User: The target is a DUF1330 domain-containing protein: MAITLCVLLWAAEGEGETLGAYESDVLTLVPAHGGRVLQRVTNVAHTDDAAHGGVQPTEVQIIEMPDEDALAAYIADPARAGRLDVRERAVARTEILRVRPVD

The starting binder is a nanobody, numbered sequentially: QVQLVESGGGMVQPGGSLRLSCAASGFFLMLYAMSWVRRAPGKGPEWVSYITPGSRRIDYADSVKGRFTISRDNAKNTLYLQMNSLKPEDTALYYCARNRDKGDLRDDDIWGQGTQVTVSS

Computed backbone of the complex, before any changes:
Amino acid sequence: MAITLCVLLWAAEGEGETLGAYESDVLTLVPAHGGRVLQRVTNVAHTDDAAHGGVQPTEVQIIEMPDEDALAAYIADPARAGRLDVRERAVARTEILRVRPVD
Amino acid sequence: QVQLVESGGGMVQPGGSLRLSCAASGFFLMLYAMSWVRRAPGKGPEWVSYITPGSRRIDYADSVKGRFTISRDNAKNTLYLQMNSLKPEDTALYYCARNRDKGDLRDDDIWGQGTQVTVSS
Repeated sequence: MAITLCVLLWAAEGEGETLGAYESDVLTLVPAHGGRVLQRVTNVAHTDDAAHGGVQPTEVQIIEMPDEDALAAYIADPARAGRLDVRERAVARTEILRVRPVD
Repeated sequence: QVQLVESGGGMVQPGGSLRLSCAASGFFLMLYAMSWVRRAPGKGPEWVSYITPGSRRIDYADSVKGRFTISRDNAKNTLYLQMNSLKPEDTALYYCARNRDKGDLRDDDIWGQGTQVTVSS
């Protein structure tokens, strides 16, 4: 069964643009695993200030994947290996919620 | 069903070695910093070690530095603790824990049941 995910990402201090570029890169892998990026948004209050105390996420993505196995393959995709250093620098926190549309 | 399951504990003589494993399910280890925490009989939790998602920052409690090595295999969704030169005071129930924010060594939100390590003659 298809699954819908809400991905919440917090940039490390001063790394908002780096997080954005990293996510643009790795999101290109979503279709390769049968998924779609339904919506991608950035927090307008957060663009120059990673810290609003770290409370608000920097970026939110709504992604659809065919199933849990596809999600796992996307996360573990070997193409990410060369970008783990960038992720470590740019992303302070990640949360993934399993969600569904209201109505 | 977010779950952490520790294994590899047992009884060992002083000076011995053990390797603990922590298998994660229901979430992707790659996204999180991880910690090892231990609880000796009758005592509260004691932080042991910490590792970031990409393994670029690793920290140890002074009491274990030089003897314990934390590592992770993100492809296998597994965290490890290599424990060498074990001492009786290392006797404890060892837990792995998932950290919510990589900058806060004590911001754990999920931990396992633990695996018992007993160091005695």

Reply: Every structure and binding outcome here is a computer prediction, not a measurement.

User: What does T52N do in the binder's CDR2?

Reply: The modelled interaction gets weaker. The binder's Thr52 lies against the target's Glu88 and hydrogen-bonds to it, whereas the Asn52 variant has no reliably predicted placement. Asparagine can also donate hydrogen bonds, so the site may depend on threonine's particular shape and short reach. The starting design remains the incumbent.

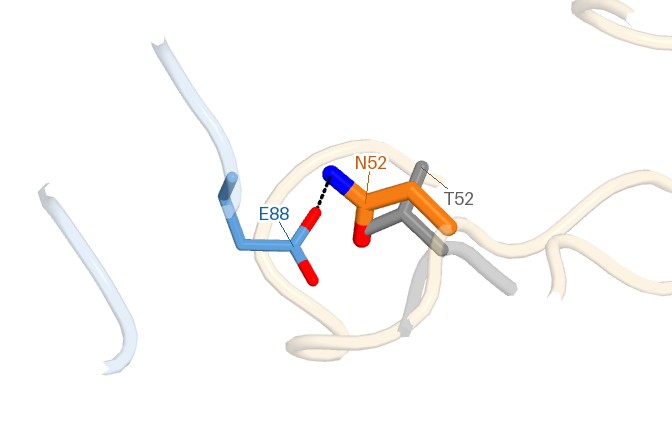
T52N beside the target's Glu88, with the old side chain in gray, the new one in orange and the target in blue. Here and below, any dashes link polar atoms that lie close in one sampled model; a bond that most other predictions lack is treated as absent in the text.

User: How does G54A fare in the same loop?

Reply: It comes out ahead in the prediction and becomes the incumbent. Gly54 offers only a backbone hydrogen bond to the target's Glu88. Ala54 keeps that bond and also rests against Leu84 and Glu88, so its methyl group probably fills a small gap beside this helix. Elsewhere, the binder's Pro53 now meets Glu88, and its Leu31 trades contact with the target's Ile96 for Arg87.

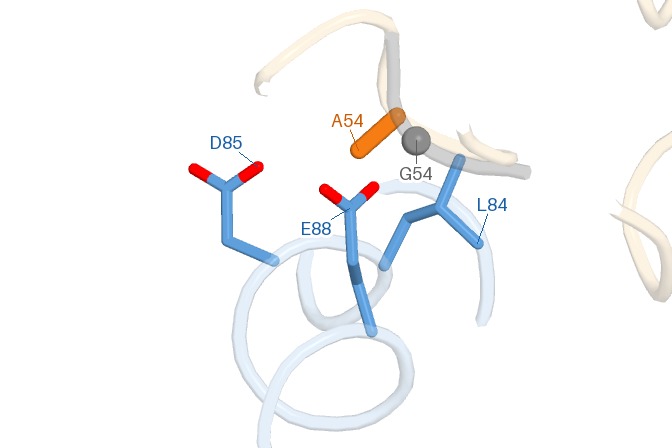
G54A with the target's Leu84, Asp85 and Glu88.

User: What about F28R in CDR1?

Reply: Predicted binding is far weaker, so the incumbent stays. The binder's Phe28 covers a hydrophobic patch formed by Leu71, Ala72 and Ile75 on a target helix. With arginine there, no dependable arrangement of the complex emerges. A charged group that prefers water is likely a poor substitute for a ring on that nonpolar surface.

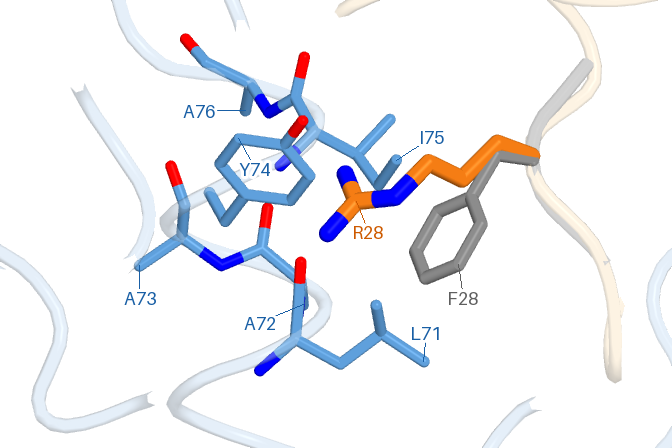
F28R overlaid on the incumbent's pose, near target residues including Leu71, Ala72 and Ile75.

User: And R56N+R100T, which spans CDR2 and CDR3?

Reply: This variant falls far behind in the prediction and is dropped. In the incumbent, Arg56 forms a salt bridge with the target's Asp85 and touches Glu88, while Arg100 lies against the target's Arg93 despite their shared positive charge. The variant's position is too uncertain to describe its contacts, and the loss cannot be assigned to either change alone.

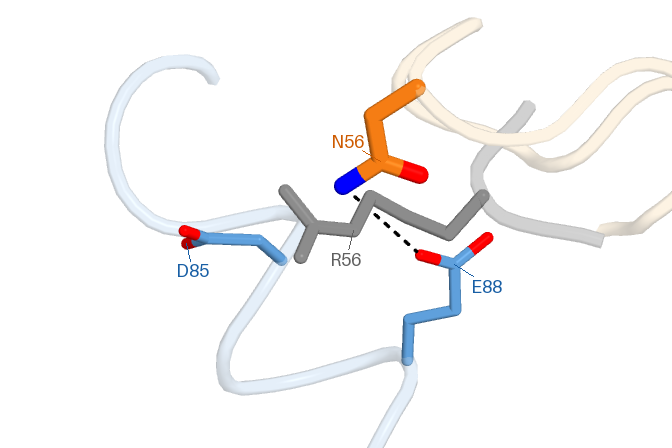
The R56N change with the target's Asp85 and Glu88.

User: What happens when K102D reverses a charge in CDR3?

Reply: The modelled interaction weakens, and the binder keeps Lys102. That lysine hydrogen-bonds to the backbone of the target's Glu88, rests on Ala92 and shares a backbone-to-backbone hydrogen bond with it. Asp102 still touches Ala92 but makes neither bond. The binder's Arg56 also loses its salt bridge, though its Tyr32 gains a hydrogen bond to the backbone of the target's Thr94. The lost bonds plausibly outweigh that gain, and a short carboxylate cannot donate to a backbone carbonyl as lysine can.

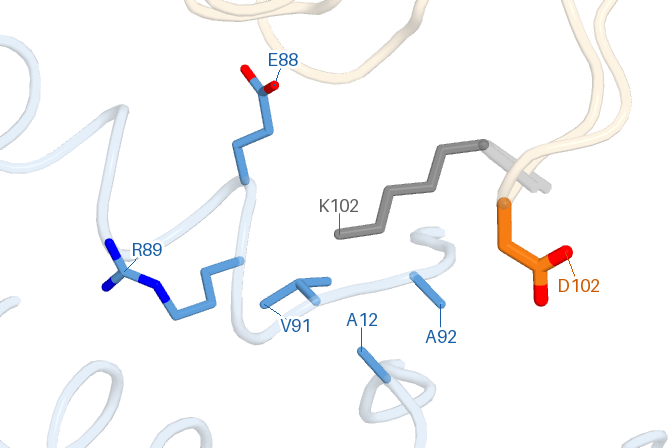
K102D among target residues including Glu88, Val91 and Ala92.

User: How does L31I+K102R compare?

Reply: It comes out behind the incumbent in the prediction, so neither change is kept. In CDR1, Leu31 touches the target's Arg87 and bonds to it through its own backbone; Ile31 touches Arg87 and Thr94 but lacks that hydrogen bond. The binder's Arg102 bonds to the target backbone at Glu88 and Val91, yet gives up lysine's contacts with Ala92. Both changes preserve side-chain character, which suggests that shape matters at one or both sites.

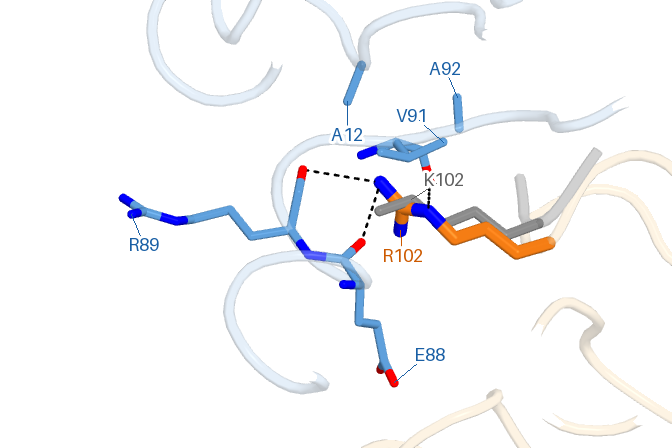
The K102R change near the target's Glu88, Val91 and Ala92.

User: What does T52D give?

Reply: A far weaker modelled interaction, which leaves the incumbent in place. Where Thr52 hydrogen-bonds to the target's Glu88, aspartate yields no trustworthy pose. It would put one negative charge beside another while removing a hydrogen-bond donor, which may explain why it costs more than neutral asparagine does.

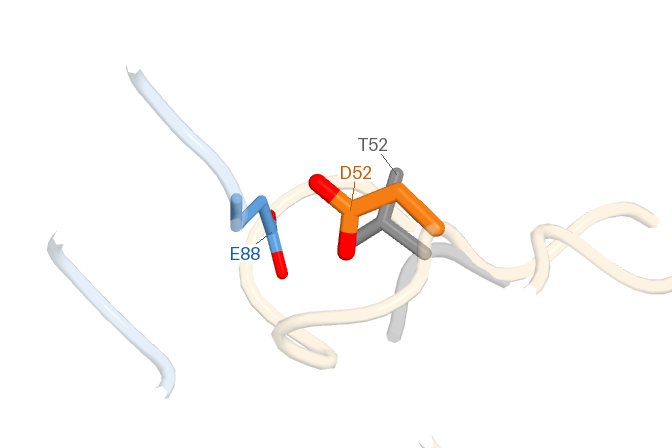
T52D superimposed on the incumbent's pose, beside the target's Glu88.

User: What about M30I in CDR1?

Reply: The modelled interaction gets stronger, and M30I joins G54A in the incumbent. Met30 leans on the target's Ile75, whereas Ile30 leans on Leu84. A stiffer, branched side chain may sit more neatly here, although swapping one hydrophobic contact for another does not by itself explain the gain.

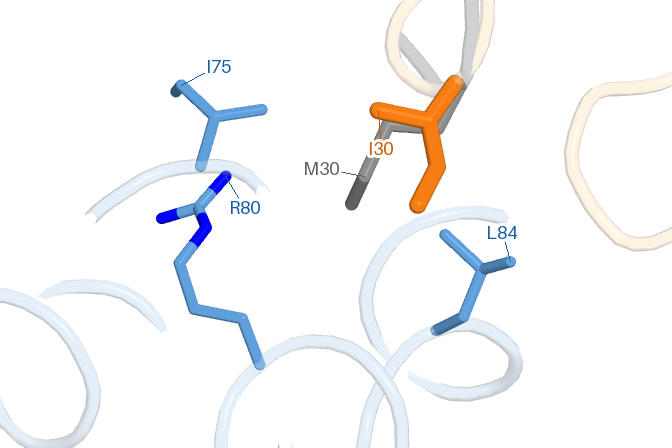
M30I with the target's Ile75, Arg80 and Leu84.

User: How does G103D in CDR3 turn out?

Reply: The prediction puts it ahead, so it is carried forward. Gly103 has no consistent contact with the target, and Asp103 only grazes the target's Ala12 and Ala92. Such faint contacts explain little. Replacing flexible glycine might steady the loop next to the binder's Lys102, but that is conjecture.

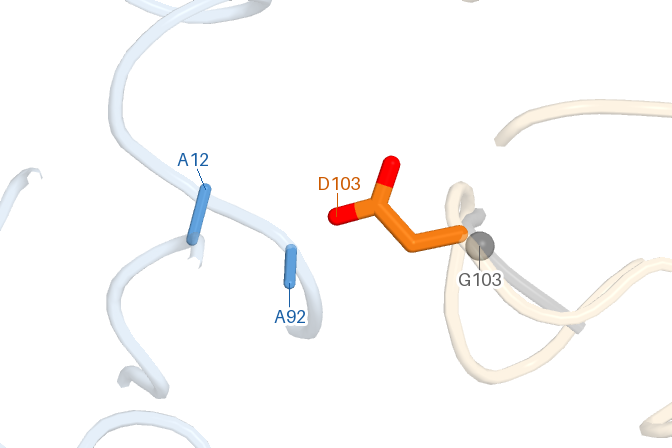
G103D near the target's Ala12 and Ala92.

User: And the pair P53A+D108F?

Reply: Predicted binding strengthens, and both changes enter the incumbent. Pro53 in CDR2 rests on the target's Glu88, while Ala53 merely brushes Leu84 and Glu88. Position 108 in CDR3 makes no lasting target contact as either residue. Elsewhere, the binder's Tyr32 settles against the target's Thr94, and the binder's Asp109 is no longer close to the target's similarly charged Glu95. The benefit may therefore be indirect, and neither change can be credited separately.

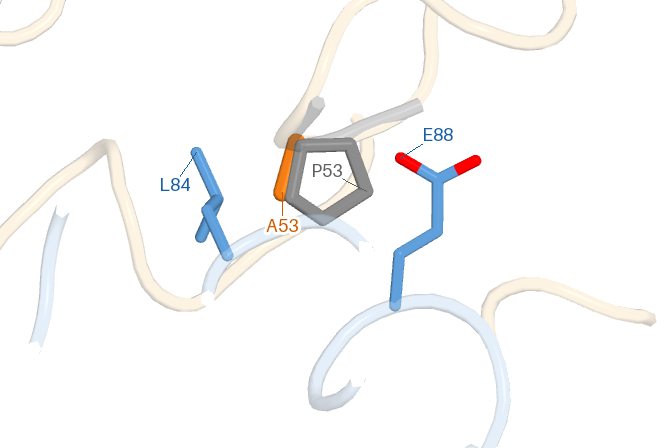
The P53A change beside the target's Leu84 and Glu88.

User: What is the result of L31D+A54L?

Reply: The variant lands far behind in the prediction and is set aside. The incumbent's Leu31 lies against the target's Ile75 and Arg87. Asp31 keeps the backbone bond to Arg87 and forms salt bridges with Arg80 and Arg87, but loses Ile75. The binder's Leu54 adds contact with the target's Asp85 while losing the backbone hydrogen bond that Ala54 makes to Glu88. Burying a charge at 31, crowding at 54, or both could outweigh the new salt bridges.

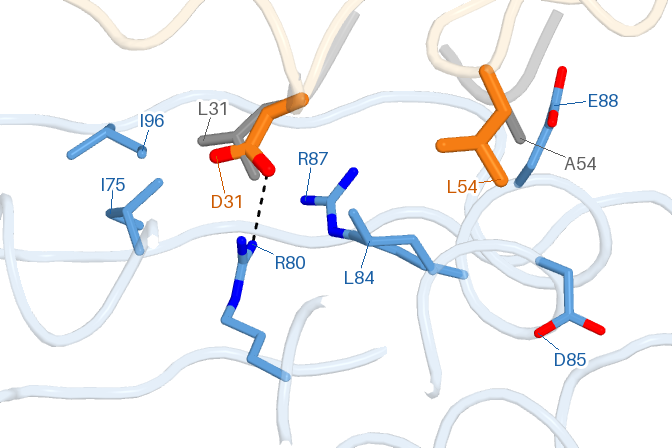
L31D+A54L with target residues including Ile75, Arg80, Leu84, Asp85, Arg87 and Glu88.

User: What if the pairing is L31D+K102V?

Reply: The modelled interaction is again far weaker, and the incumbent stands. Asp31 makes the same salt bridges and again loses the target's Ile75. Val102 preserves the contact and backbone bond with the target's Ala92, but lacks lysine's hold on Glu88. Since both pairs share L31D, suspicion falls on it, though each partner change removes a hydrogen bond of its own.

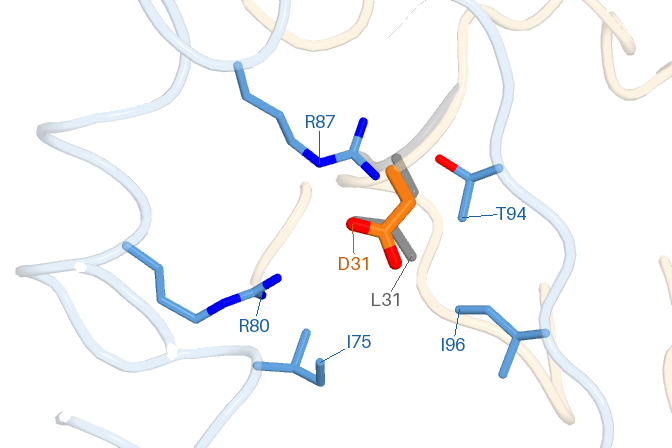
The L31D change among target residues including Ile75, Arg80 and Arg87.

User: What does R56N do on its own?

Reply: Predicted binding is about the same, so the incumbent keeps Arg56. Asn56 replaces the salt bridge to the target's Asp85 with hydrogen bonds to Asp85 and Glu88, which seem to serve about as well. This points to R100T, or the combination, as the trouble in R56N+R100T, although that variant comes from an earlier incumbent.

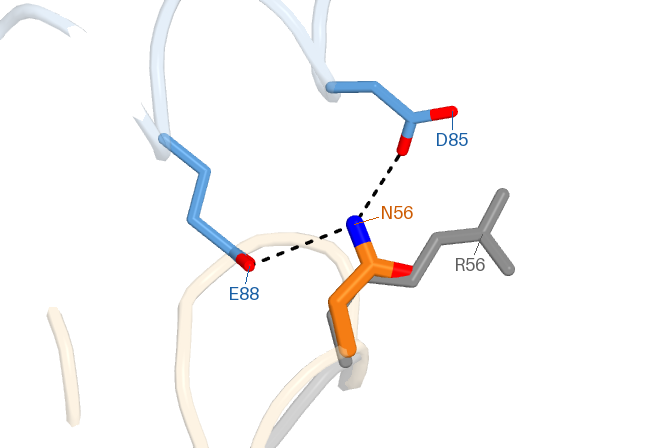
R56N facing the target's Asp85 and Glu88.

User: How about F28W?

Reply: It is roughly level with the incumbent in the prediction, and Phe28 stays. Trp28 still covers the target's Leu71 and Ile75, though it loses Ala72. Taken with F28R, this suggests that the patch suits a nonpolar aromatic face but offers no reward for a larger ring.

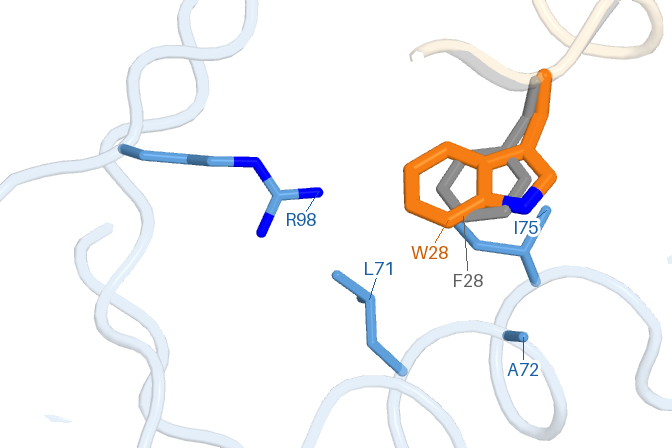
F28W with the target's Leu71, Ala72, Ile75 and Arg98.

User: And R56H?

Reply: The modelled interaction is essentially unchanged, so the change is not adopted. Like arginine, His56 sits against the target's Asp85 and Glu88, with a hydrogen bond to Asp85 in place of the salt bridge. As with asparagine, a polar partner for these acids appears to be enough.

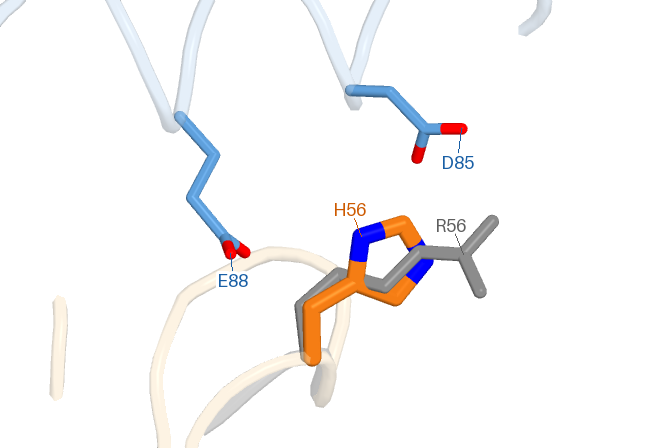
R56H next to the target's Asp85 and Glu88.

User: Where does L31Y place?

Reply: Far behind in the prediction, so the binder retains Leu31. Tyr31 still touches the target's Ile75 and Arg87, reaches Arg80 and Ile96, and hydrogen-bonds to Arg80. However, leucine's backbone hydrogen bond to Arg87 is gone. The bulky ring may push the loop out of position, so that touching more of the target still gives a poorer fit.

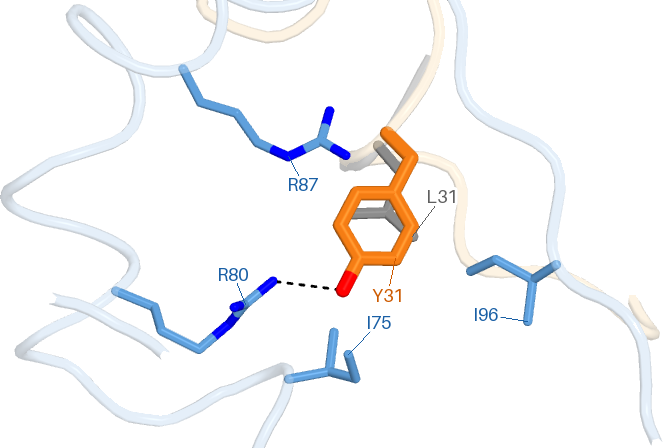
L31Y with the target's Ile75, Arg80, Arg87 and Ile96.

User: Which design is best overall?

Reply: The incumbent carrying M30I+P53A+G54A+G103D+D108F comes out far ahead of the start in the prediction, and its interface is modelled with confidence. Its sequence is: QVQLVESGGGMVQPGGSLRLSCAASGFFLILYAMSWVRRAPGKGPEWVSYITAASRRIDYADSVKGRFTISRDNAKNTLYLQMNSLKPEDTALYYCARNRDKDDLRDFDIWGQGTQVTVSS

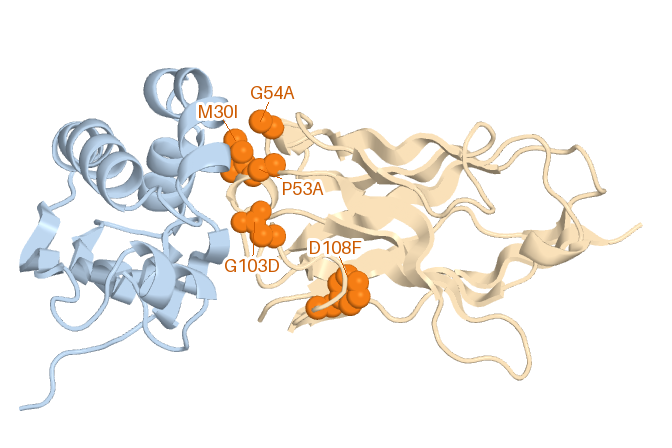
The whole final complex, with the target in pale blue, the binder in pale orange and side chains that differ from the start as orange spheres.

User: What does this target want from a binder?

Reply: In CDR1, the predictions favor well-fitted hydrophobic side chains against the target's helices. That means an aromatic ring at binder position 28 over Leu71 and Ile75, isoleucine at 30 against Leu84, and leucine at 31 against Ile75, with its backbone bonded to Arg87.

In CDR2, they favor small residues around the target's Glu88: threonine at 52 as a hydrogen-bond partner, and alanine at 54 to add packing while keeping its backbone bond. Position 56 is more tolerant, accepting arginine, asparagine or histidine opposite the target's Asp85.

In CDR3, they favor lysine at 102, bonded to the target backbone at Glu88 and Ala92, and possibly arginine at 100, despite its nearness to the target's Arg93. The binder's Asp103 and the Ala53 and Phe108 pair are also favored, though they have little direct contact.

The predictions argue against arginine at 28, tyrosine and probably aspartate at 31, asparagine or aspartate at 52, and aspartate at 102. Across these variants, they tend to favor preserving hydrophobic fit and backbone hydrogen bonds over adding salt bridges or bulk at the interface.